# Editing a nanobody against a GTPase-associated adaptor protein

The target was a GTPase-associated adaptor domain-containing protein from Betaproteobacteria, possibly just one domain of it.

Target sequence: MEAVAREVPPSPPTEADVTEPSTDNLVFRFWQLSGSQMRDIALELGLITKADLKVPPHQRYHSALKLAREKGLLVELAKEIEKREKCA

Starting nanobody (VHH): EVQLLESGGGEVQPGGSLRLSCAASGFTFRNTFMSWYRQAPGKQREWVSEINFRGSADYAESVKGRFTISRDNAKNTLYLQMSSLRAEDTAVYYCAKIDLTGGFLFITHWGQGTLVTVKP

The site combined two stretches of the target. One ran from helical Val27, Phe28, Trp31 and Gln32, through a loop at Leu33 and Ser34, into the helix carrying Gly35 and Met38. The other led from loop residues Val55 and Pro56 into a helix bearing Pro57, His58, Arg60, His62, Leu65 and Lys66.

Nothing was measured at the bench: structures and outcomes alike were computed. Each variant was built on and compared with the parent sequence, the best design up to that point. Numbering is sequential along each chain and follows no antibody scheme. Below, residues belong to the nanobody unless assigned to the target.

## F53E + R54H + I107H

F53E + R54H + I107H left predicted binding about the same, and the starting design remained the parent sequence. In CDR2, Phe53 had rested against target Trp31 and Gln32, and Arg54 had hydrogen-bonded to the latter's backbone. Their replacements only grazed target Gln32, while position 107 in CDR3 lost target His58. Other contacts also disappeared, but new packing by Leu100 and Phe104 may have compensated.

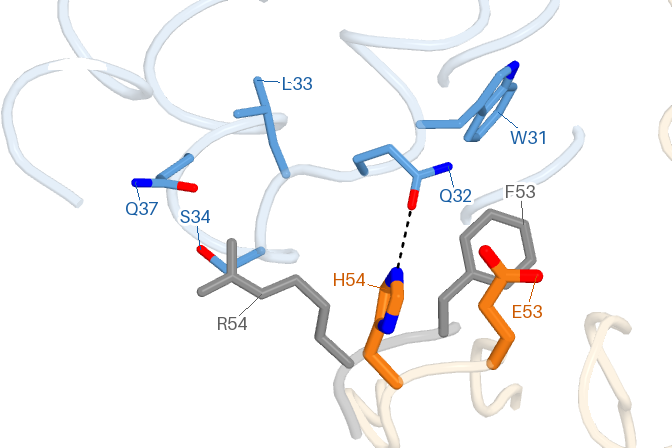
R54H and F53E near target Trp31 and Gln32, with old side chains gray, new ones orange and target residues blue. These views use one predicted model apiece and draw its polar contacts as dashes; the description keeps to bonds found in a majority of the models.

## E50W + I107L

E50W + I107L was predicted to bind more weakly. Glu50 in CDR2 had lain against target Pro57 and His58, hydrogen-bonding to the histidine's backbone and side chain, and Ile107 had touched the same histidine. The variant could not be placed reliably, but tryptophan lacks the carboxylate's hydrogen-bond acceptors, a plausible cost.

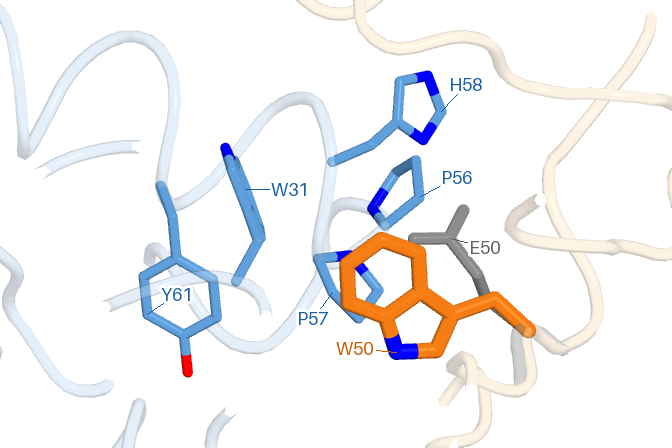
E50W laid onto the parent's pose, beside target Pro57 and His58.

## E50P + F104Q

The pair E50P + F104Q underperformed in silico, with no dependable bound structure. Proline cannot reproduce the hydrogen bonds of Glu50 and may distort its strand. Glutamine removed the CDR3 ring that had leaned on target His62 and Lys66. Either edit could have been responsible.

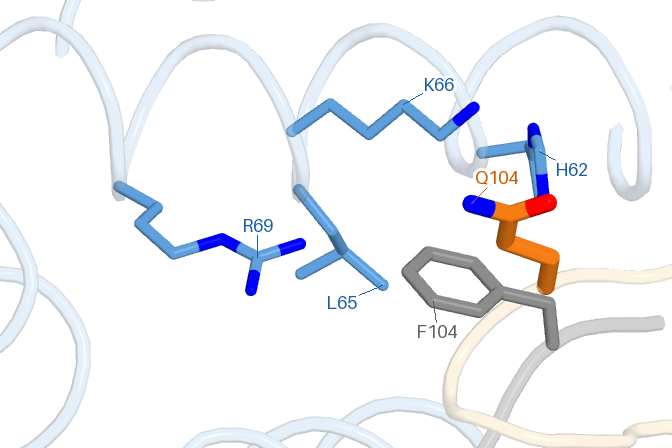
F104Q superimposed on the parent's pose, near target His62 and Lys66.

## N52Y + I98Q

With N52Y + I98Q, the modelled interaction got weaker. Asn52 in CDR2 had hydrogen-bonded to the backbone of target Leu33, and Ile98 in CDR3 had offered a nonpolar surface to target His58. The new arrangement was uncertain, and the effect of tyrosine's bulk could not be separated from that of glutamine's polarity.

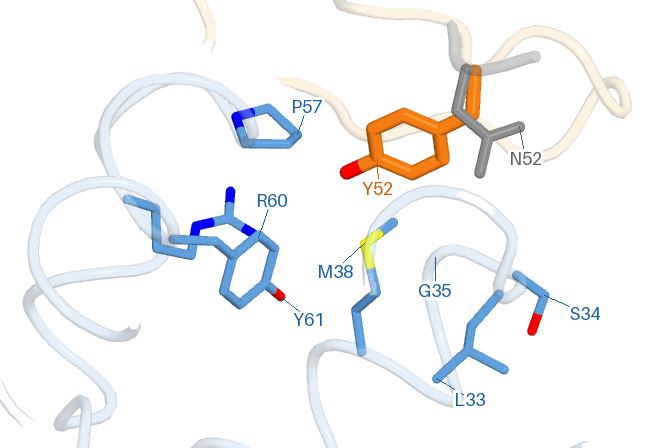
N52Y on the parent's pose, near target Leu33, Gly35 and Pro57.

## F53Y + R54Y + S56F

F53Y + R54Y + S56F came out behind in the prediction. The original CDR2 residues had followed the target from Trp31 to Gly35, with Arg54 and Ser56 both bonding to its backbone. Three aromatic rings may have crowded this turn, although no trustworthy complex was available to confirm it.

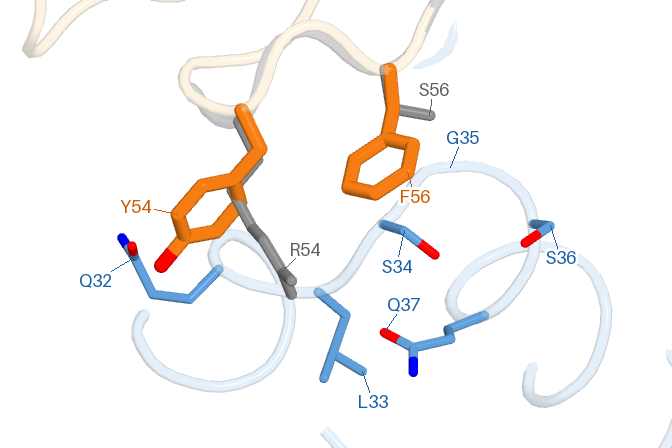
R54Y and S56F laid onto the parent's pose, along target Gln32 to Gln37.

## D58N + G102P

D58N + G102P was expected to reduce affinity, and its placement was unresolved. Asp58 in CDR2 had touched target Pro57 and formed a salt bridge with target Arg60, which neutral asparagine cannot do. Gly102 had only brushed target Asp24, but proline could also have restricted the shape of CDR3.

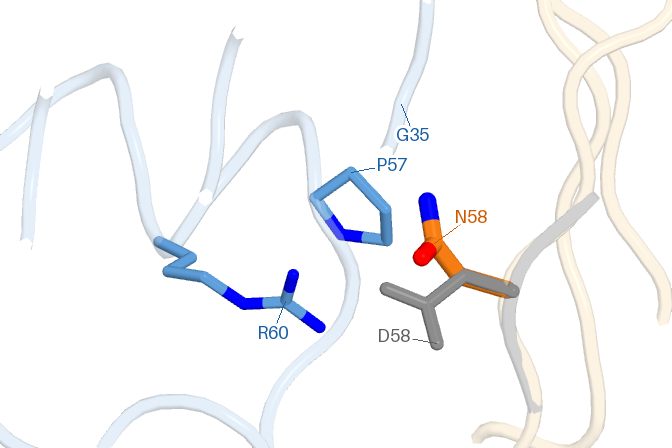
D58N on the parent's pose, beside target Pro57 and Arg60.

## S56M + I98L

Predicted binding weakened with S56M + I98L, and the model settled on no clear complex. Ser56 had sat against target Ser34 and bonded to the backbone of target Gly35, a setting that may not suit a long, nonpolar methionine. Leucine kept position 98 hydrophobic but changed its branching beside target His58.

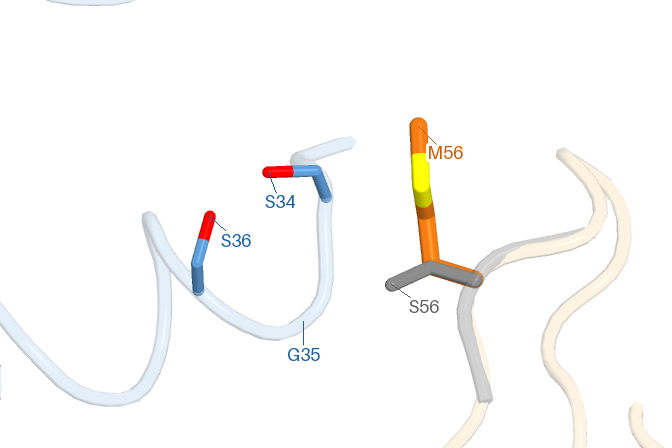
S56M superimposed on the parent's pose, by target Ser34, Gly35 and Ser36.

## F33I + E50L + N52S

F33I + E50L + N52S underperformed the parent sequence in silico. It removed the CDR1 ring that had met target Trp31 and replaced the residues that bonded to target His58 and Leu33. Without a reliable structure, the loss of these aromatic and polar contacts remained only a likely explanation.

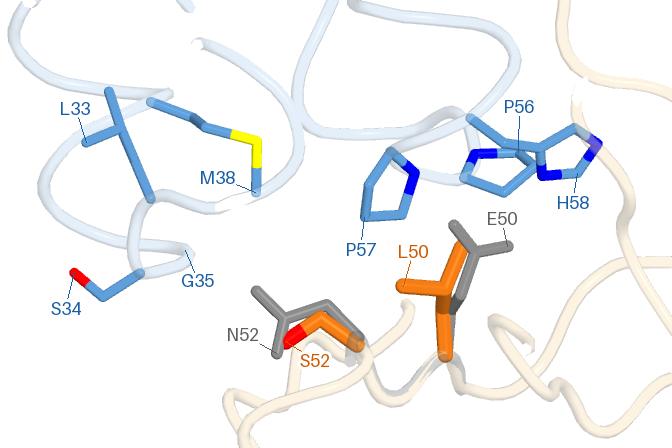
E50L and N52S on the parent's pose, near target Leu33, Pro57 and His58.

## F33R + F104L

F33R + F104L came out roughly level in the prediction and was not kept. Arg33 still lay against target Trp31 and added hydrogen bonds to the backbone of target Trp31 and Leu33. Leu104 retained target His62 but not Lys66. The nanobody shifted, and Glu50 lost its bonds to target His58, so gains and losses may have cancelled.

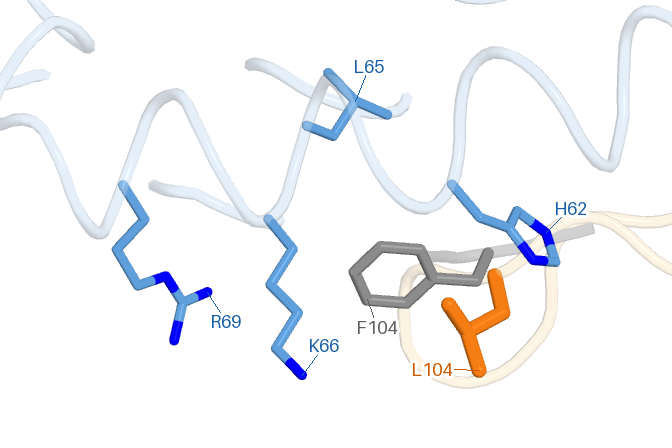
F104L beside target His62, Leu65, Lys66 and Arg69.

## N52F + L100M

N52F + L100M was predicted to bind more tightly and became the parent sequence. Phe52 traded the backbone hydrogen bond to target Leu33 for packing against target Ser34, Gly35 and Pro57. In CDR3, Met100 settled against target Trp31, which leucine had only skimmed.

Glycine and proline offer surfaces that a flat ring can cover, and flexible methionine fits well against aromatics, so both edits may have helped. The earlier tyrosine at 52 had a hydroxyl and came with I98Q, either of which might explain its different fate.

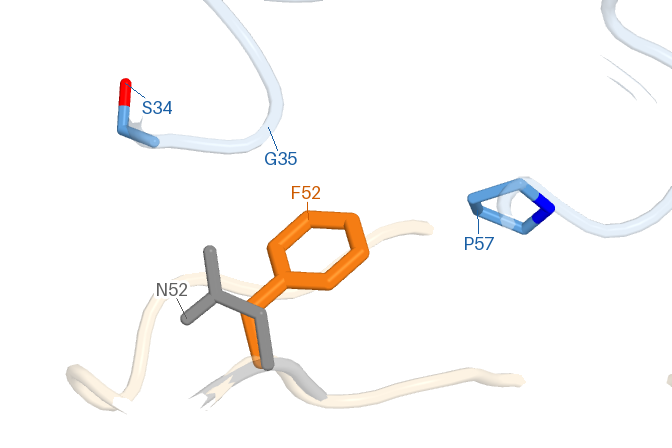
N52F by target Ser34, Gly35 and Pro57, with the old binder laid onto the new pose.

## E50N + R54T

E50N + R54T made the modelled interaction far weaker, leaving the binding geometry undetermined. Glu50 had hydrogen-bonded to target His58, and Arg54 to target Gln32. Both replacements were polar but shorter and uncharged, suggesting that reach or charge mattered at one or both positions.

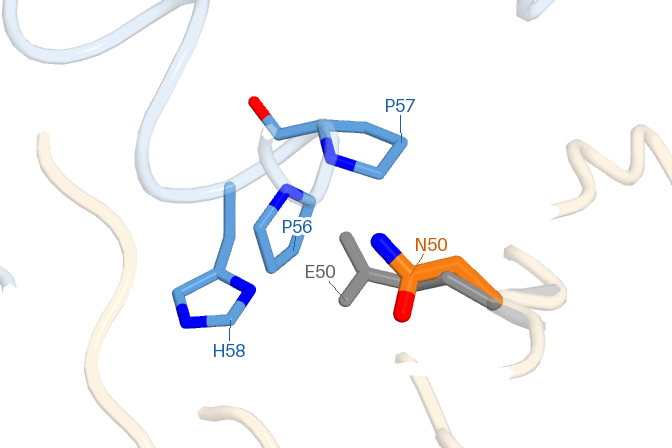
E50N laid onto the parent's pose, near target Pro56, Pro57 and His58.

## F33W + D99A

F33W + D99A came out far ahead in the prediction, and both edits were carried forward. Where Phe33 had met only target Trp31, Trp33 also reached target Met38, Pro57 and His58, plausibly because its larger ring could bridge both stretches of the site. As the nanobody moved, Phe104 gained target Leu65 and Leu105 lost target His58. Position 99 had no lasting target contact before or after, but an indirect effect on CDR3 could not be excluded.

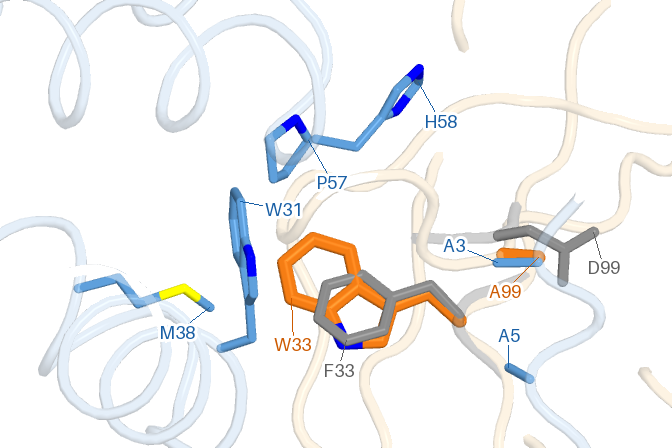
F33W and D99A with target Trp31, Met38, Pro57 and His58, the old binder laid onto the new pose.

## S56H + F104L

S56H + F104L was expected to reduce affinity sharply. His56 stayed against target Ser34 but lost the backbone bond to target Gly35. Phe104 had spanned target His62, Leu65, Lys66 and Arg69, whereas leucine, in a shifted complex, reached only target His62 and Ser63. F104L had been tolerated alongside F33R, so the histidine may have been costly, or the ring may have mattered more in this parent sequence.

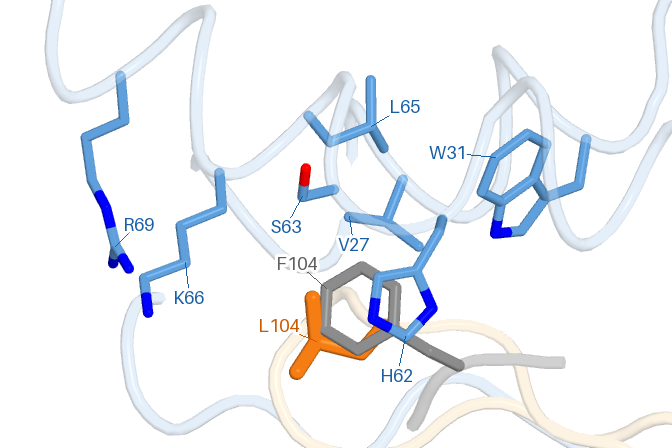
F104L among target His62, Ser63, Leu65, Lys66 and Arg69.

## R30K + S56D + F106E

R30K + S56D + F106E outperformed the parent sequence in silico and replaced it. Compact, polar Asp56 preserved serine's contacts with target Ser34 and Gly35. Nearby, Arg54 gained a backbone bond to target Gln32 and packing against target Leu33 and Ser34.

Position 30 stayed out of the interface, and Glu106 only grazed target His58 and His62, where phenylalanine had rested on the latter. A closer CDR2 fit may have helped, but the contacts singled out no one edit.

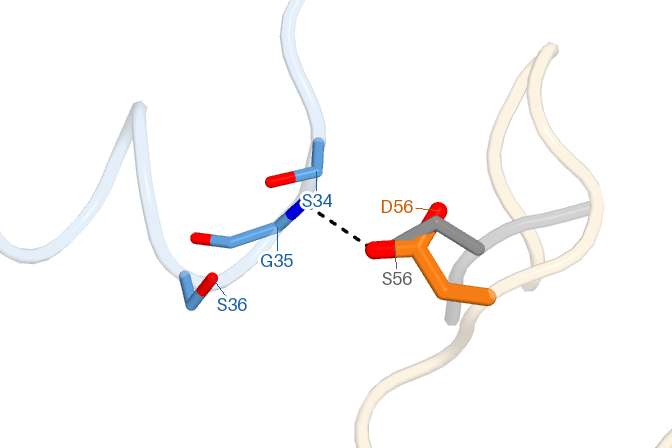
S56D beside target Ser34, Gly35 and Ser36.

## F52D + L105P

Much weaker binding was predicted for F52D + L105P. Phe52 had covered target Gly35, Met38 and Pro57, while aspartate made only glancing contacts. Pro105 kept target Trp31 and added target His58 and His62, bonding to the last through its own backbone. Those gains apparently could not offset the missing ring and the lost contact between Met100 and target Phe28, though proline may also have strained CDR3.

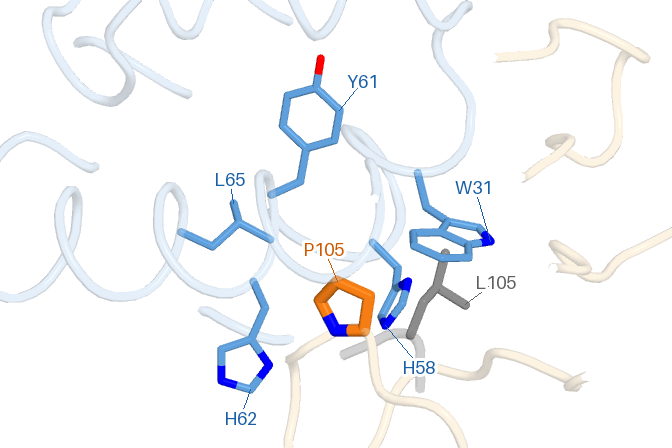
L105P near target Trp31, His58 and His62.

## F53Y + D58E

F53Y + D58E had little effect on expected affinity, so the parent sequence stood. Glu58 maintained both the packing against target Pro57 and the salt bridge to target Arg60, suggesting that charge mattered more than length here. Tyr53 kept target Gln32 but lost Trp31, and other contacts were exchanged without evident net benefit.

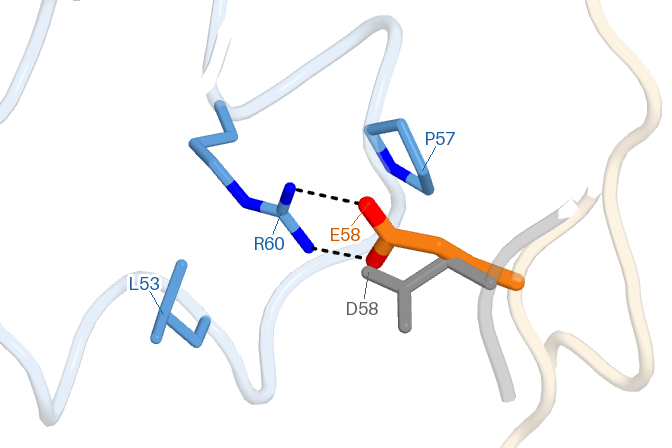
D58E beside target Leu53, Pro57 and Arg60.

## E50W + F53M + M100W

E50W + F53M + M100W fell behind in the prediction. Trp50 touched target Trp31, Pro57 and His58 without glutamate's hydrogen bonds. The nanobody repositioned and Trp33 lost target Met38, Pro57 and His58, as though the two rings competed for one surface. Met53 scarcely reached the target, while Trp100 kept target Phe28 and exchanged target Trp31 for Val27.

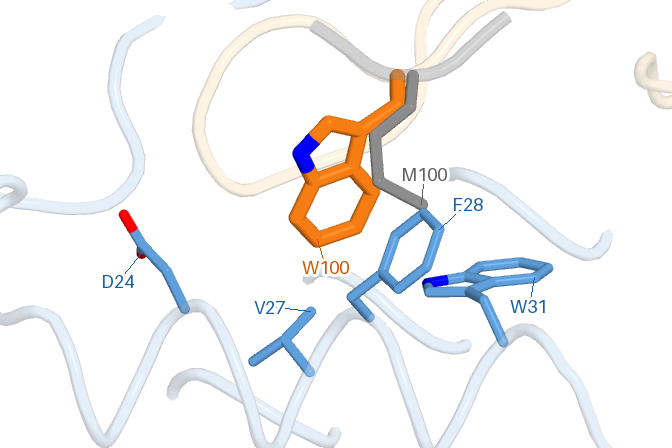
M100W near target Val27, Phe28 and Trp31, with the old binder laid onto the new pose.

## N31L + E50G + D56T

N31L + E50G + D56T underperformed badly in silico and yielded no convincing bound arrangement. Asn31 had made no consistent target contact. The likelier costs were removing the Glu50 side chain from target His58 and putting branched threonine where Asp56 had met target Ser34 and Gly35.

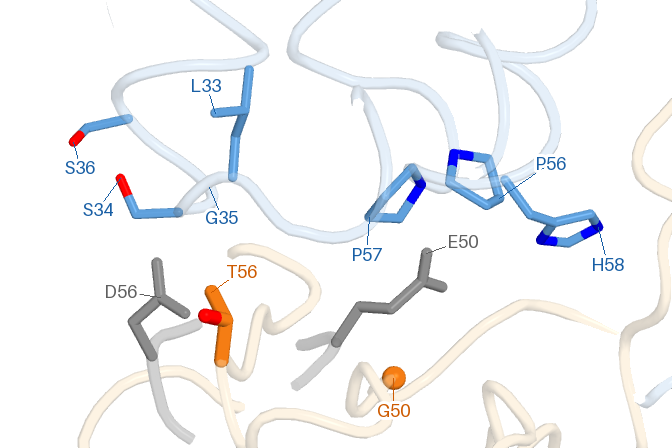
D56T and E50G with target Ser34, Gly35, Pro57 and His58.

## W33G + M100R

The modelled interaction became much weaker with W33G + M100R. Glycine retained none of tryptophan's contacts with target Trp31, Met38, Pro57 and His58. Arg100 touched target Val27 instead of the aromatic Phe28 and Trp31. The shifted nanobody found some new contacts, but probably too little to replace this central packing.

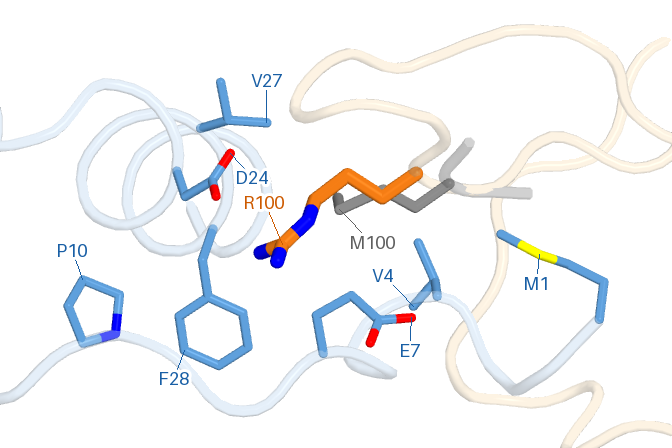
M100R near target Asp24, Val27 and Phe28.

## The resulting design

The best design carried R30K + F33W + N52F + S56D + D99A + L100M + F106E. It was predicted to bind far more tightly than the start, with a confidently modelled interface.

Final sequence: EVQLLESGGGEVQPGGSLRLSCAASGFTFKNTWMSWYRQAPGKQREWVSEIFFRGDADYAESVKGRFTISRDNAKNTLYLQMSSLRAEDTAVYYCAKIAMTGGFLEITHWGQGTLVTVKP

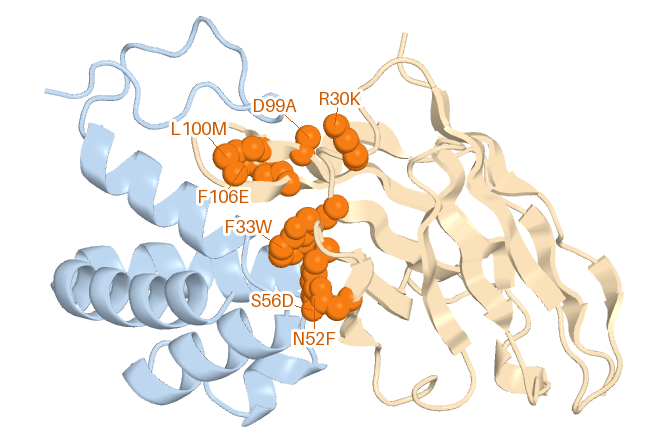
The whole final complex, with the target pale blue, the binder pale orange and side chains that differ from the start as orange spheres.

## What this target wants from a binder

The predictions favored a hydrophobic centre joining both stretches of the site: a large aromatic at 33 across target Trp31, Met38, Pro57 and His58, phenylalanine at 52 over target Gly35, Met38 and Pro57, and methionine at 100 against target Phe28 and Trp31. Phe104 extended this surface toward target His62, Leu65 and Lys66. Framework Trp47 covered target Val55 to Pro57, and Ile98 and Ile107 flanked target His58.

Around that centre, they favored glutamate at 50 to bond with target His58, serine or aspartate at 56 beside target Gly35, and either acidic residue at 58 opposite target Arg60.

They disfavored every variant that replaced Glu50, as well as those with bulky or branched residues at 56, glycine or isoleucine at 33, or aspartate at 52. Because edits always came in groups, these preferences are inferences. Together they point toward broad nonpolar packing that leaves the surrounding polar contacts intact.